Q: The target is thioredoxin from Bacillales, and the binder is a 92-residue minibinder.
Target sequence: MQSIKNEETFYEFINSGDPVIVKFHADWCPDCRRMDMFIDDIMAEYNQFKWYDVNKDELPALAEKYDVMGIPSLLVFKDGEKIAHLHSANAKTPEQVTEFLGSL
Starting binder sequence: SRQARRNRRRSRRTLRENRRELRELERLLERLRRQDDDSRVHRRKVKFAEQLVEIARESIELASKHLDDPERADHTKDFLKTSREELEAMLQ

Modelled complex:
């Protein structure tokens, strides 16, 4: 999963024309580490999306702009627009994440 | 500042609660380890539960170094709650 390190790159990627998923996280986040235990298989299954992550402590303005209230969160973009948002309360298990992605 | 002192007091209070909950999680892990079951499925459950306990320990340690940010201790609390529920389900 490629990390986004600045806002210019973020806007380039979400405007690429491909559907994009961005995981917002922080290095200290225990639920982010829990997600890391299972996310690779899901990314392989849903490889029609371009997957990126953003560290909310490095890019806090993006977290604020897109209403990232808890971590981890998965945000789905198409043509520069946020079209779906999996909030951290619903991002605890593989089943929750795959149900979200299957509903897109 | 007054806000910084409030944040640190809140963080310390939550971390005390988190340490108590970690001890409970450790007791649940030991109960899981003691089950007379040497199947591959059971060994995977134990390994997964061991990872959750280790994440919780490290999360408490990191939050204790960042008392001005009560969000960290709060996230550990939520993680401990979910982890306890998961270990309890494994023991059923």
């Amino acid at each position: 999963m490629q990390s986004i390190k600045n806002e210019e790159t973020f806007y380039e990627f979400i405007n690429s024309g491909d559907p994009v998923i961005v995981k917002f996280h922080a290095d200290w986040c225990p639920d982010c580490r829990r997600m890391d235990m299972f996310i690779d298989d899901i990314m392989a299954e849903y490889n029609q999306f371009k997957w990126y992550d953003v560290n909310k402590d490095e890019l806090p303005a993006l977290a604020e702009k897109y209403d990232v209230m808890g971590i981890p969160s998965l945000l789905v973009f198409k043509d520069g627009e946020k079209i779906a948002h999996l909030h951290s309360a619903n991002a605890k298990t593989p089943e929750q994440v795959t149900e979200f992605l299957g509903s897109l | 500042s007054r806000q910084a002192r409030r944040n640190r007091r809140r963080s310390r209070r939550t971390l005390r609660e988190n340490r108590r909950e970690l001890r409970e999680l450790e007791r649940l892990l030991e109960r899981l380890r003691r089950q007379d079951d040497d199947s591959r499925v059971h060994r995977r459950k134990v390994k997964f539960a061991e990872q959750l306990v280790e994440i919780a320990r490290e999360s408490i340690e990191l939050a204790s170094k960042h008392l001005d940010d009560p969000e960290r201790a709060d996230h550990t609390k939520d993680f401990l709650k979910t982890s306890r529920e998961e270990l309890e389900a494994m023991l059923q």
All structures and binding outcomes discussed here are computed predictions; none has been measured in a laboratory. The first mutant carries four swaps in the binder: Ile55→Leu on helix 2, and Glu71→Lys, Arg72→Ala and Phe79→Asn on helix 3. How does it fare?

A: It ranks far lower than the starting design, which stays as the working design. There, binder Ile55 lies against target Pro30 and Arg33, Glu71 and Arg72 both rest on target Trp28, and Phe79 covers target Pro30, Asp31 and Arg34. The mutant's binding mode is not predicted with confidence, so its new contacts can't be read. One likely factor is that asparagine is small and polar where an aromatic ring had been, but the four swaps can't be separated.

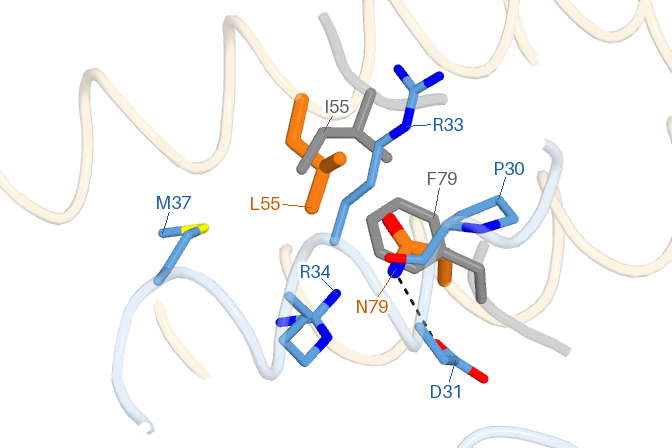
Close-up of Ile55→Leu and Phe79→Asn, with the old side chains in gray, the new ones in orange and the target's Pro30, Asp31, Arg33, Arg34 and Met37 in blue. Throughout, dashed lines are the polar contacts of just the one model drawn; the text goes by what most predictions agree on, which may be fewer bonds.

Q: The next mutant has Gln51→Pro on helix 2, with Arg72→Asn, Thr76→Arg and Phe79→Ser on helix 3. What happens?

A: The modelled interface deteriorates badly, and the working design is unchanged. Pro51 still sits against target Met37, as Gln51 did, and Asn72 still meets target Trp28. Arg76 only grazes Trp28 and Pro30, where Thr76 grazed Pro30 alone. Ser79 keeps Pro30 and hydrogen-bonds to target Asp31, but loses target Arg34. Binder Leu52, Ile55 and His75 pick up contacts with Arg34, Met37 and Pro30 respectively. These gains don't rescue the prediction, perhaps because serine offers far less surface than phenylalanine.

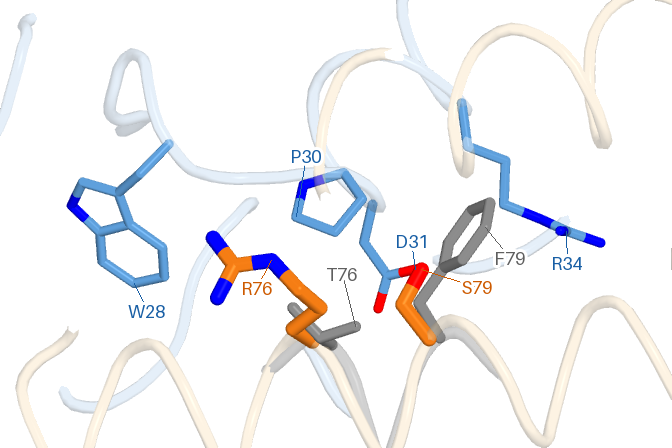
Close-up of Phe79→Ser and Thr76→Arg near the target's Trp28, Pro30, Asp31 and Arg34.

Q: Now two swaps on helix 3: Arg72→Met and Thr76→Ile. Do they matter?

A: Hardly: the mutant ranks about level with the working design, which is kept. Met72 lies against target Trp28 just as Arg72 did, and Ile76 touches target Pro30 as lightly as Thr76. Methionine's long, nonpolar side chain can plausibly stand in for arginine beside a tryptophan, so a positive charge at 72 seems unnecessary here.

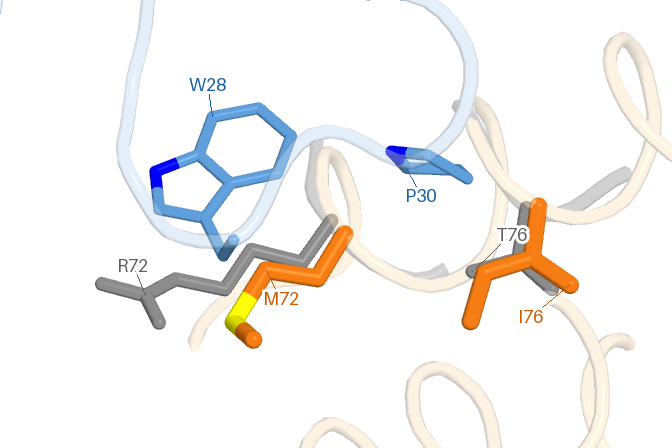
Close-up of Arg72→Met and Thr76→Ile beside the target's Trp28 and Pro30.

Q: On helix 2, take Leu52→Val together with Ser59→Leu. What does the model say?

A: This mutant is much less likely to bind, by the model, and is not carried forward. Leu52 had only brushed target Arg34, while Val52 settles on target Met37. Ser59 had rested on target Pro30; Leu59 reaches both Pro30 and Trp28. Around them, Ile55 gives up Pro30 for Met37, and Glu71 and His75 both lose Trp28. A likely reading is that the bulkier leucine at 59 displaces neighbours, though the valine may contribute.

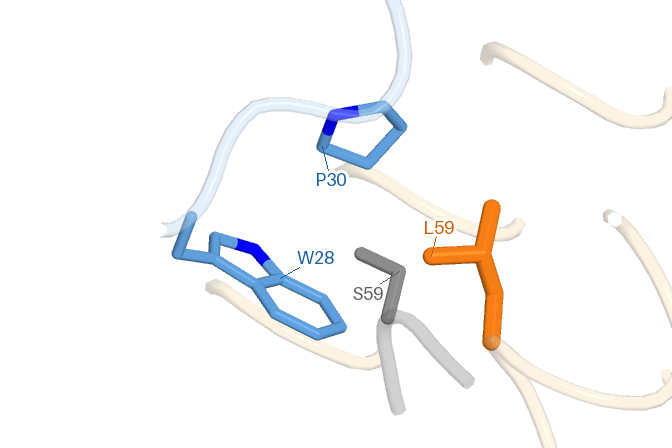
Close-up of Ser59→Leu at the target's Trp28 and Pro30.

Q: The next mutant combines Leu52→Tyr on helix 2 with Glu71→Lys, Arg72→Lys and Phe79→Met on helix 3. How does it rank?

A: Far lower, so the working design stands. Before the swaps, Leu52 has a slight touch on target Arg34, Glu71 and Arg72 lie on target Trp28, and Phe79 spans target Pro30, Asp31 and Arg34. Afterwards the model does not settle on a trustworthy arrangement, and no new contacts can be assigned. Met79 is nonpolar but not aromatic, which may count against it; the other three swaps could matter as well.

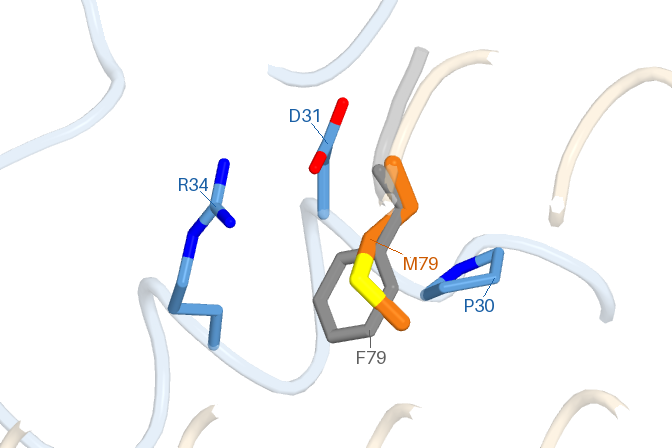
Close-up of Phe79→Met near the target's Pro30, Asp31 and Arg34.

Q: What about Ile55→Phe on helix 2 with Arg72→Lys on helix 3?

A: The pair is expected to be a weaker binder, and neither swap is kept. Lys72 holds the contact with target Trp28. Phe55 keeps target Arg33 and gains Met37, but loses the Pro30 contact that Ile55 had. The larger aromatic ring probably doesn't fit the space that isoleucine fills, although the lysine's share is not isolated.

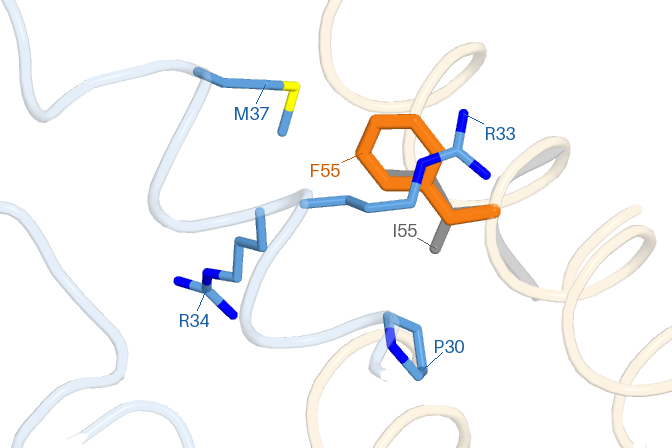
Close-up of Ile55→Phe among the target's Pro30, Arg33, Arg34 and Met37.

Q: Next, Glu58→Ile on helix 2 and Phe79→Asp on helix 3. What is the result?

A: By the score, the mutant is greatly inferior to the working design, which remains in place. Glu58 forms a salt bridge with target Arg33, and uncharged isoleucine can't. Phe79 packs against target Pro30, Asp31 and Arg34; aspartate removes the ring and puts a negative charge near target Asp31, which would tend to repel it. That is an inference, since the mutant's pose is too uncertain to show what either residue does.

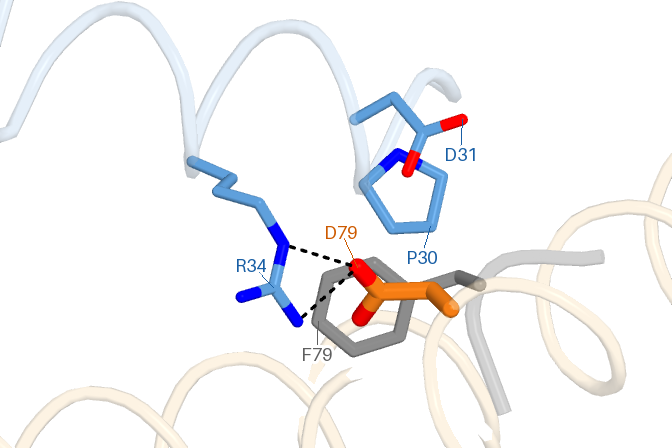
Close-up of Phe79→Asp near the target's Pro30, Asp31 and Arg34.

Q: Consider four swaps: Glu17→Val on helix 1, Asp36→Pro and Asp69→Arg in loops, and Arg72→Ile on helix 3. Where does this mutant land?

A: It ranks higher, and all four swaps carry forward into a new working design. Positions 17 and 36 have no steady contact with the target before or after. Asp69 had none either, but Arg69 forms a salt bridge with target Asp57, a sensible match of opposite charges. Ile72 keeps the contact with target Trp28, while neighbouring Glu71 loses its firm hold there. The new salt bridge is the clearest gain, but the swaps were not tested singly.

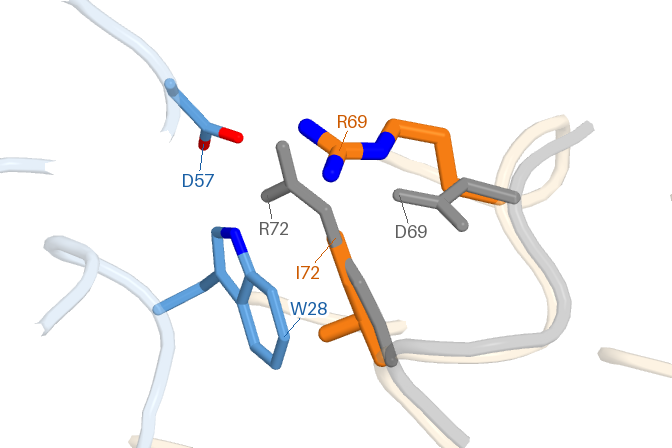
Close-up of Arg72→Ile and Asp69→Arg beside the target's Trp28 and Asp57.

Q: On that design, try Ser1→Asn in the starting loop, Glu21→Tyr on helix 1, Arg69→Asp in the loop and Ala89→Glu on helix 3. What changes?

A: The modelled interface deteriorates, and the working design keeps Arg69. Asp69 has no steady target contact, so the salt bridge with target Asp57 is gone; two negative charges would not attract. Glu71 regains its contact with target Trp28. Residues 1, 21 and 89 stay clear of the target throughout, which makes position 69 the likeliest source of the loss, not a proven one.

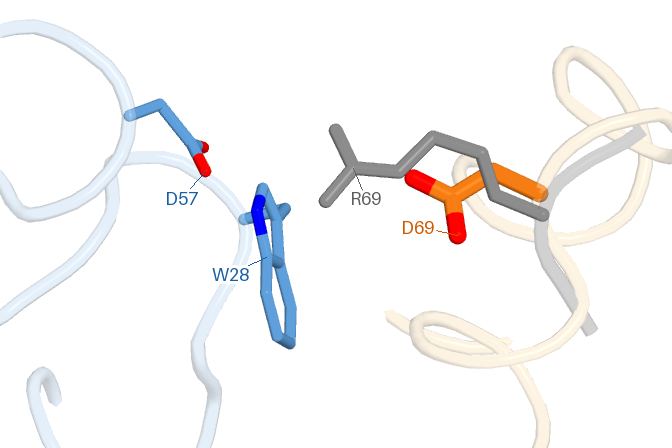
Close-up of Arg69→Asp near the target's Trp28 and Asp57.

Q: The next mutant has Ile55→Leu and Glu58→Ala on helix 2, Arg69→Ile in the loop and Glu71→Asp on helix 3. How does it do?

A: It is expected to be a much weaker binder, so nothing carries over. Leu55 keeps target Arg33 but loses Pro30. Ala58 gives up the salt bridge with target Arg33, and Ile69 the one with target Asp57. Asp71 touches target Trp28 as faintly as Glu71 did. Losing two charge pairs at once probably explains much of the fall, with the leucine swap a possible contributor.

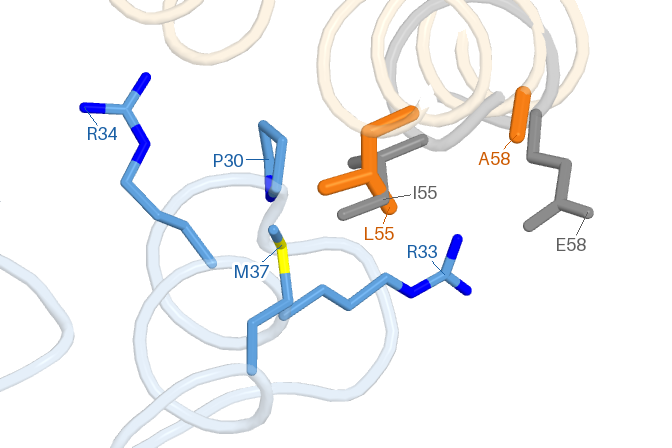
Close-up of Ile55→Leu and Glu58→Ala near the target's Pro30, Arg33, Arg34 and Met37.

Q: How about Ile55→Glu on helix 2 with Glu71→Val on helix 3?

A: By the model, this mutant is far less likely to bind, and the working design stays. Glu55 still lies on target Pro30 and Arg33 and adds a salt bridge with Arg33, yet Glu58 loses its own bridge to that residue. Val71 gains firm contact with target Trp28, Thr82 packs on target Arg34, and Ser83 hydrogen-bonds to Arg34. Phe48, however, lets go of target Met37. Perhaps a charged side chain is a poor replacement for nonpolar isoleucine at 55, but the contact changes alone don't account for so large a drop.

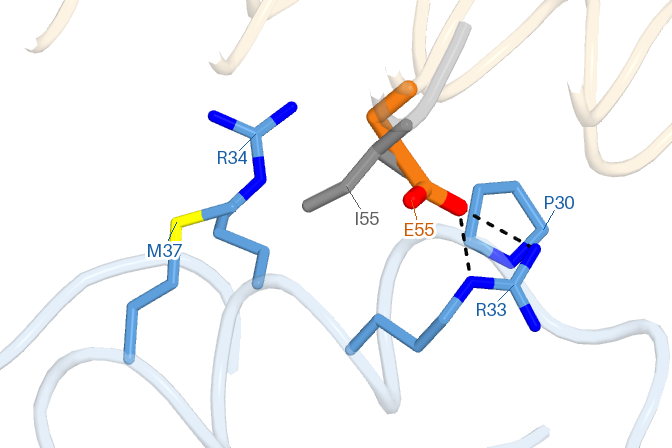
Close-up of Ile55→Glu among the target's Pro30, Arg33, Arg34 and Met37.

Q: Then Glu58→Gly on helix 2 with Arg69→His in the loop?

A: The mutant ranks lower, and both original residues are retained. Glu58 had paired with target Arg33 and Arg69 with target Asp57; neither Gly58 nor His69 makes a steady target contact. Glycine has no side chain to carry a charge, so the first loss is easy to understand. How the cost divides between the two positions is unknown.

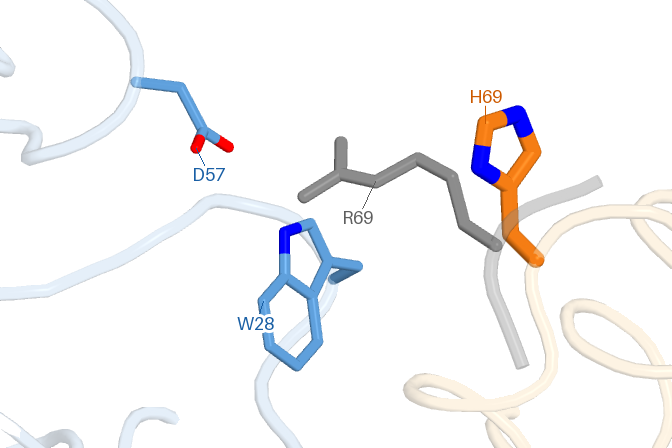
Close-up of Arg69→His near the target's Trp28 and Asp57.

Q: What do Glu58→Trp on helix 2 and Phe79→Val on helix 3 do together?

A: They leave the mutant far inferior by the score, and the working design is unchanged. Tryptophan is large and uncharged, so it can't replace the salt bridge from Glu58 to target Arg33. Valine is nonpolar but much smaller than the phenylalanine that covers target Pro30, Asp31 and Arg34. Either could hurt; the model gives no dependable pose in which to check.

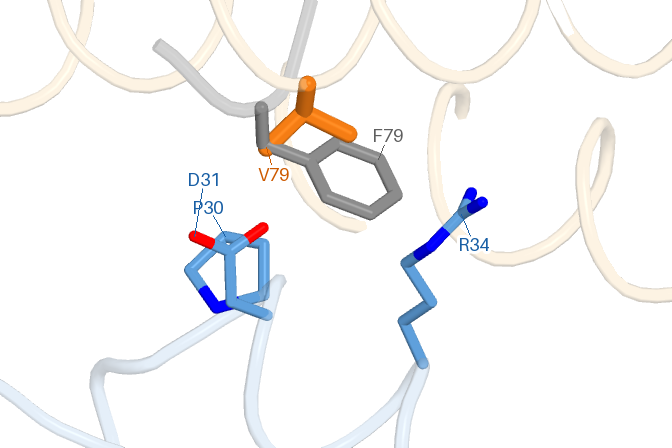
Close-up of Phe79→Val near the target's Pro30, Asp31 and Arg34.

Q: Four swaps now: Glu58→Leu on helix 2, Arg69→Lys in the loop, and Thr82→Val and Glu86→Val on helix 3. What is predicted?

A: A steep drop in rank, so none is adopted. Three salt bridges vanish: Glu58 with target Arg33, Arg69 with target Asp57, and Glu86 with target Arg34. Val82 does pack on target Arg34, which Thr82 had merely grazed. Leucine and valine can't supply the lost negative charges, a probable reason for the fall. Lys69 keeps its positive charge but makes no steady contact with Asp57 in this model.

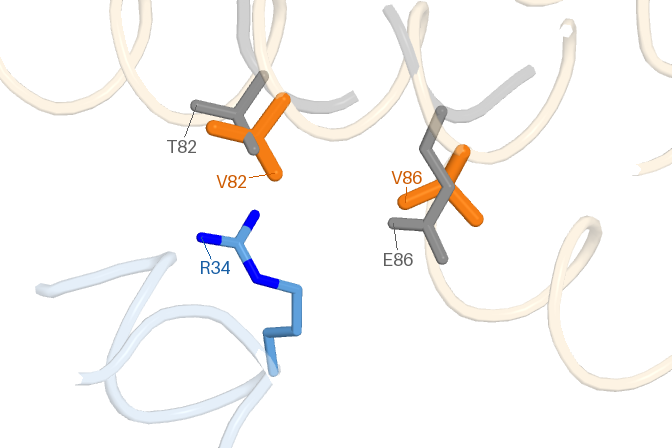
Close-up of Thr82→Val and Glu86→Val at the target's Arg34.

Q: And Ile55→Tyr with Glu58→Trp on helix 2, Arg69→Lys in the loop and Ser83→Asp on helix 3?

A: The modelled interface is much worse, and the working design holds. The swaps replace Ile55, which sits on target Pro30 and Arg33, and the two salt-bridging residues Glu58 and Arg69; Ser83 had no steady contact. Two bulky aromatics on helix 2 may crowd the site, and tryptophan also removes a charge. No reliable pose emerges, so the contacts can't test that idea.

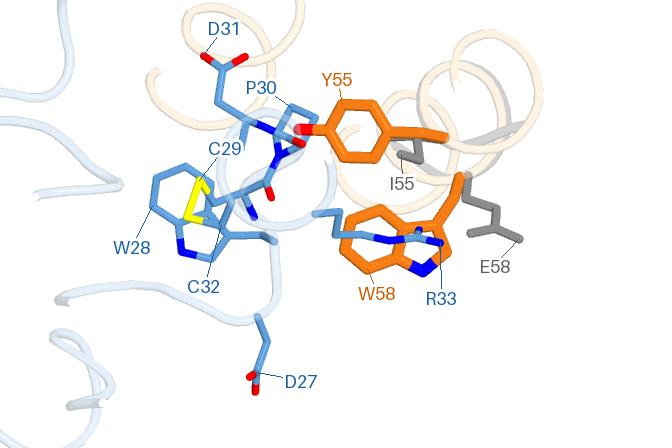
Close-up of Ile55→Tyr and Glu58→Trp, laid onto the earlier design's pose, near the target's Asp27, Trp28, Cys29, Pro30, Asp31, Cys32 and Arg33.

Q: Next come Arg34→Gly on helix 1 and Phe48→Leu on helix 2, both in the binder. What is the outcome?

A: This mutant is superior by the score, and both swaps join the working design. Binder residue 34 has no steady target contact as arginine or glycine. Phe48 packed on target Met37, whereas Leu48 only skims Met37 and target Arg34. Meanwhile Ile55 adds Arg34 to its contacts. The smaller leucine may leave room for that shift, but the contacts don't clearly explain the gain, and the swaps were made together.

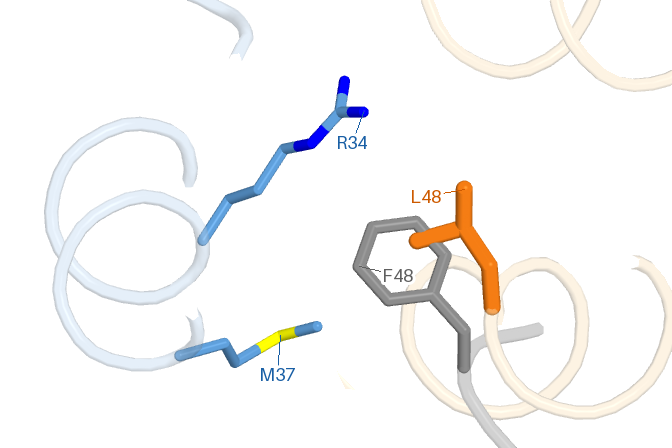
Close-up of Phe48→Leu near the target's Arg34 and Met37.

Q: From there, take Leu52→Phe on helix 2, Arg69→Tyr in the loop, and Glu71→Ala and Thr76→Val on helix 3. How does the mutant compare?

A: It ranks lower and is set aside. Phe52 keeps target Arg34, where Leu52 packs, and adds Met37. Thr82 also gains Arg34, but Ile55 loses it. Ala71 and Val76 touch target Trp28 and Pro30 as lightly as their predecessors. Tyr69 has no steady contact; being uncharged at neutral pH, it can't replace arginine's salt bridge with target Asp57, one plausible cost among the four swaps.

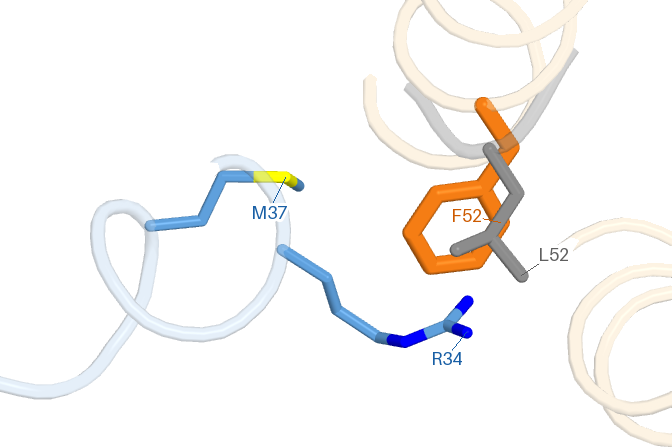
Close-up of Leu52→Phe at the target's Arg34 and Met37.

Q: What follows from Ser59→Ala on helix 2 with Arg69→Asp in the loop?

A: The mutant is expected to be a far weaker binder, and the working design is kept. The binder's whole pose shifts. Ala59 rests on target Trp28 instead of Pro30, where Ser59 sat, and Asp69 loses the salt bridge with target Asp57. Reversing the charge at 69 likely hurts, while the part played by losing serine's hydroxyl remains open.

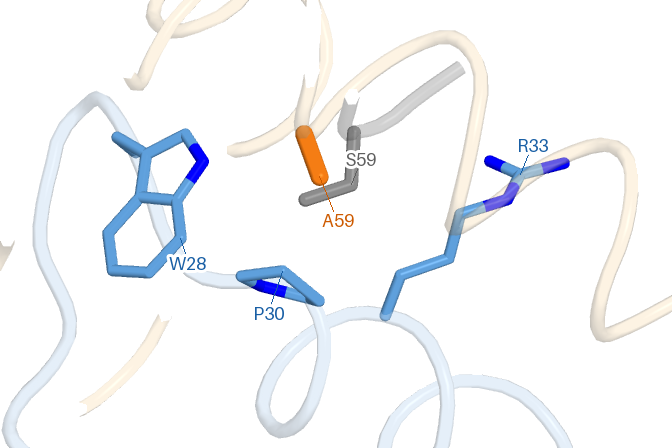
Close-up of Ser59→Ala near the target's Trp28, Pro30 and Arg33.

Q: Which design comes out best overall, then?

A: The one carrying Glu17→Val, Arg34→Gly, Asp36→Pro, Phe48→Leu, Asp69→Arg and Arg72→Ile. It ranks higher than the starting design, and its interface is predicted with confidence.
Best design sequence: SRQARRNRRRSRRTLRVNRRELRELERLLERLRGQPDDSRVHRRKVKLAEQLVEIARESIELASKHLDRPEIADHTKDFLKTSREELEAMLQ

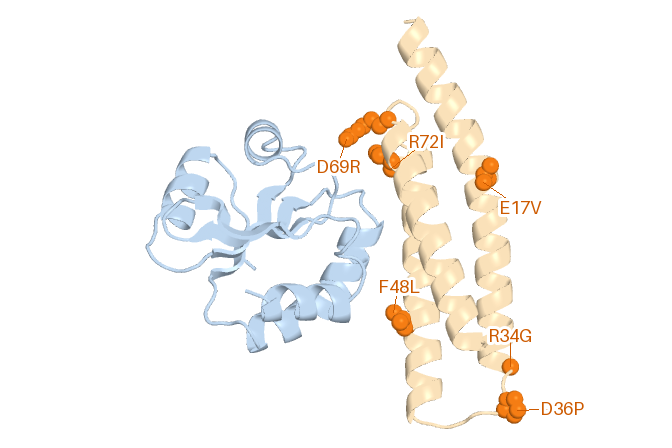
The whole final complex, with the target in pale blue, the binder in pale orange, and the side chains that differ from the start as orange spheres.

Q: What does this target want from a binder?

A: The predictions favor two neighbouring helices with a nonpolar core and charges placed to match the target's. Phe79 is central, covering target Pro30, Asp31 and Arg34. Asparagine, serine, methionine, aspartate and valine there all came with large drops, always alongside other swaps, so keeping the aromatic ring is the safer choice.

At 55, isoleucine meets target Pro30, Arg33 and Arg34; every mutant with leucine, phenylalanine, tyrosine or glutamate ranked lower. Ser59 sits on Pro30, and both larger leucine and smaller alanine appeared in much weaker predictions. Leu52 on Arg34 and Gln51 on Met37 complete this side, though their own effects were never isolated.

Target Trp28 accepts Leu62, His75 and a nonpolar residue at 72. Position 72 looks adaptable: methionine was neutral in its pair, and isoleucine belongs to the best design.

For charge, the predictions favor arginine at 69 facing target Asp57 and glutamate at 86 facing target Arg34. Every replacement of Arg69, even lysine, came in a lower-ranked mutant. Glu58 also merits keeping, since all its uncharged replacements did too, although its bridge to target Arg33 is not a steady contact in the final model.

What to avoid is trading these side chains for ones that merely add contacts: several mutants gained new touches and still ranked lower.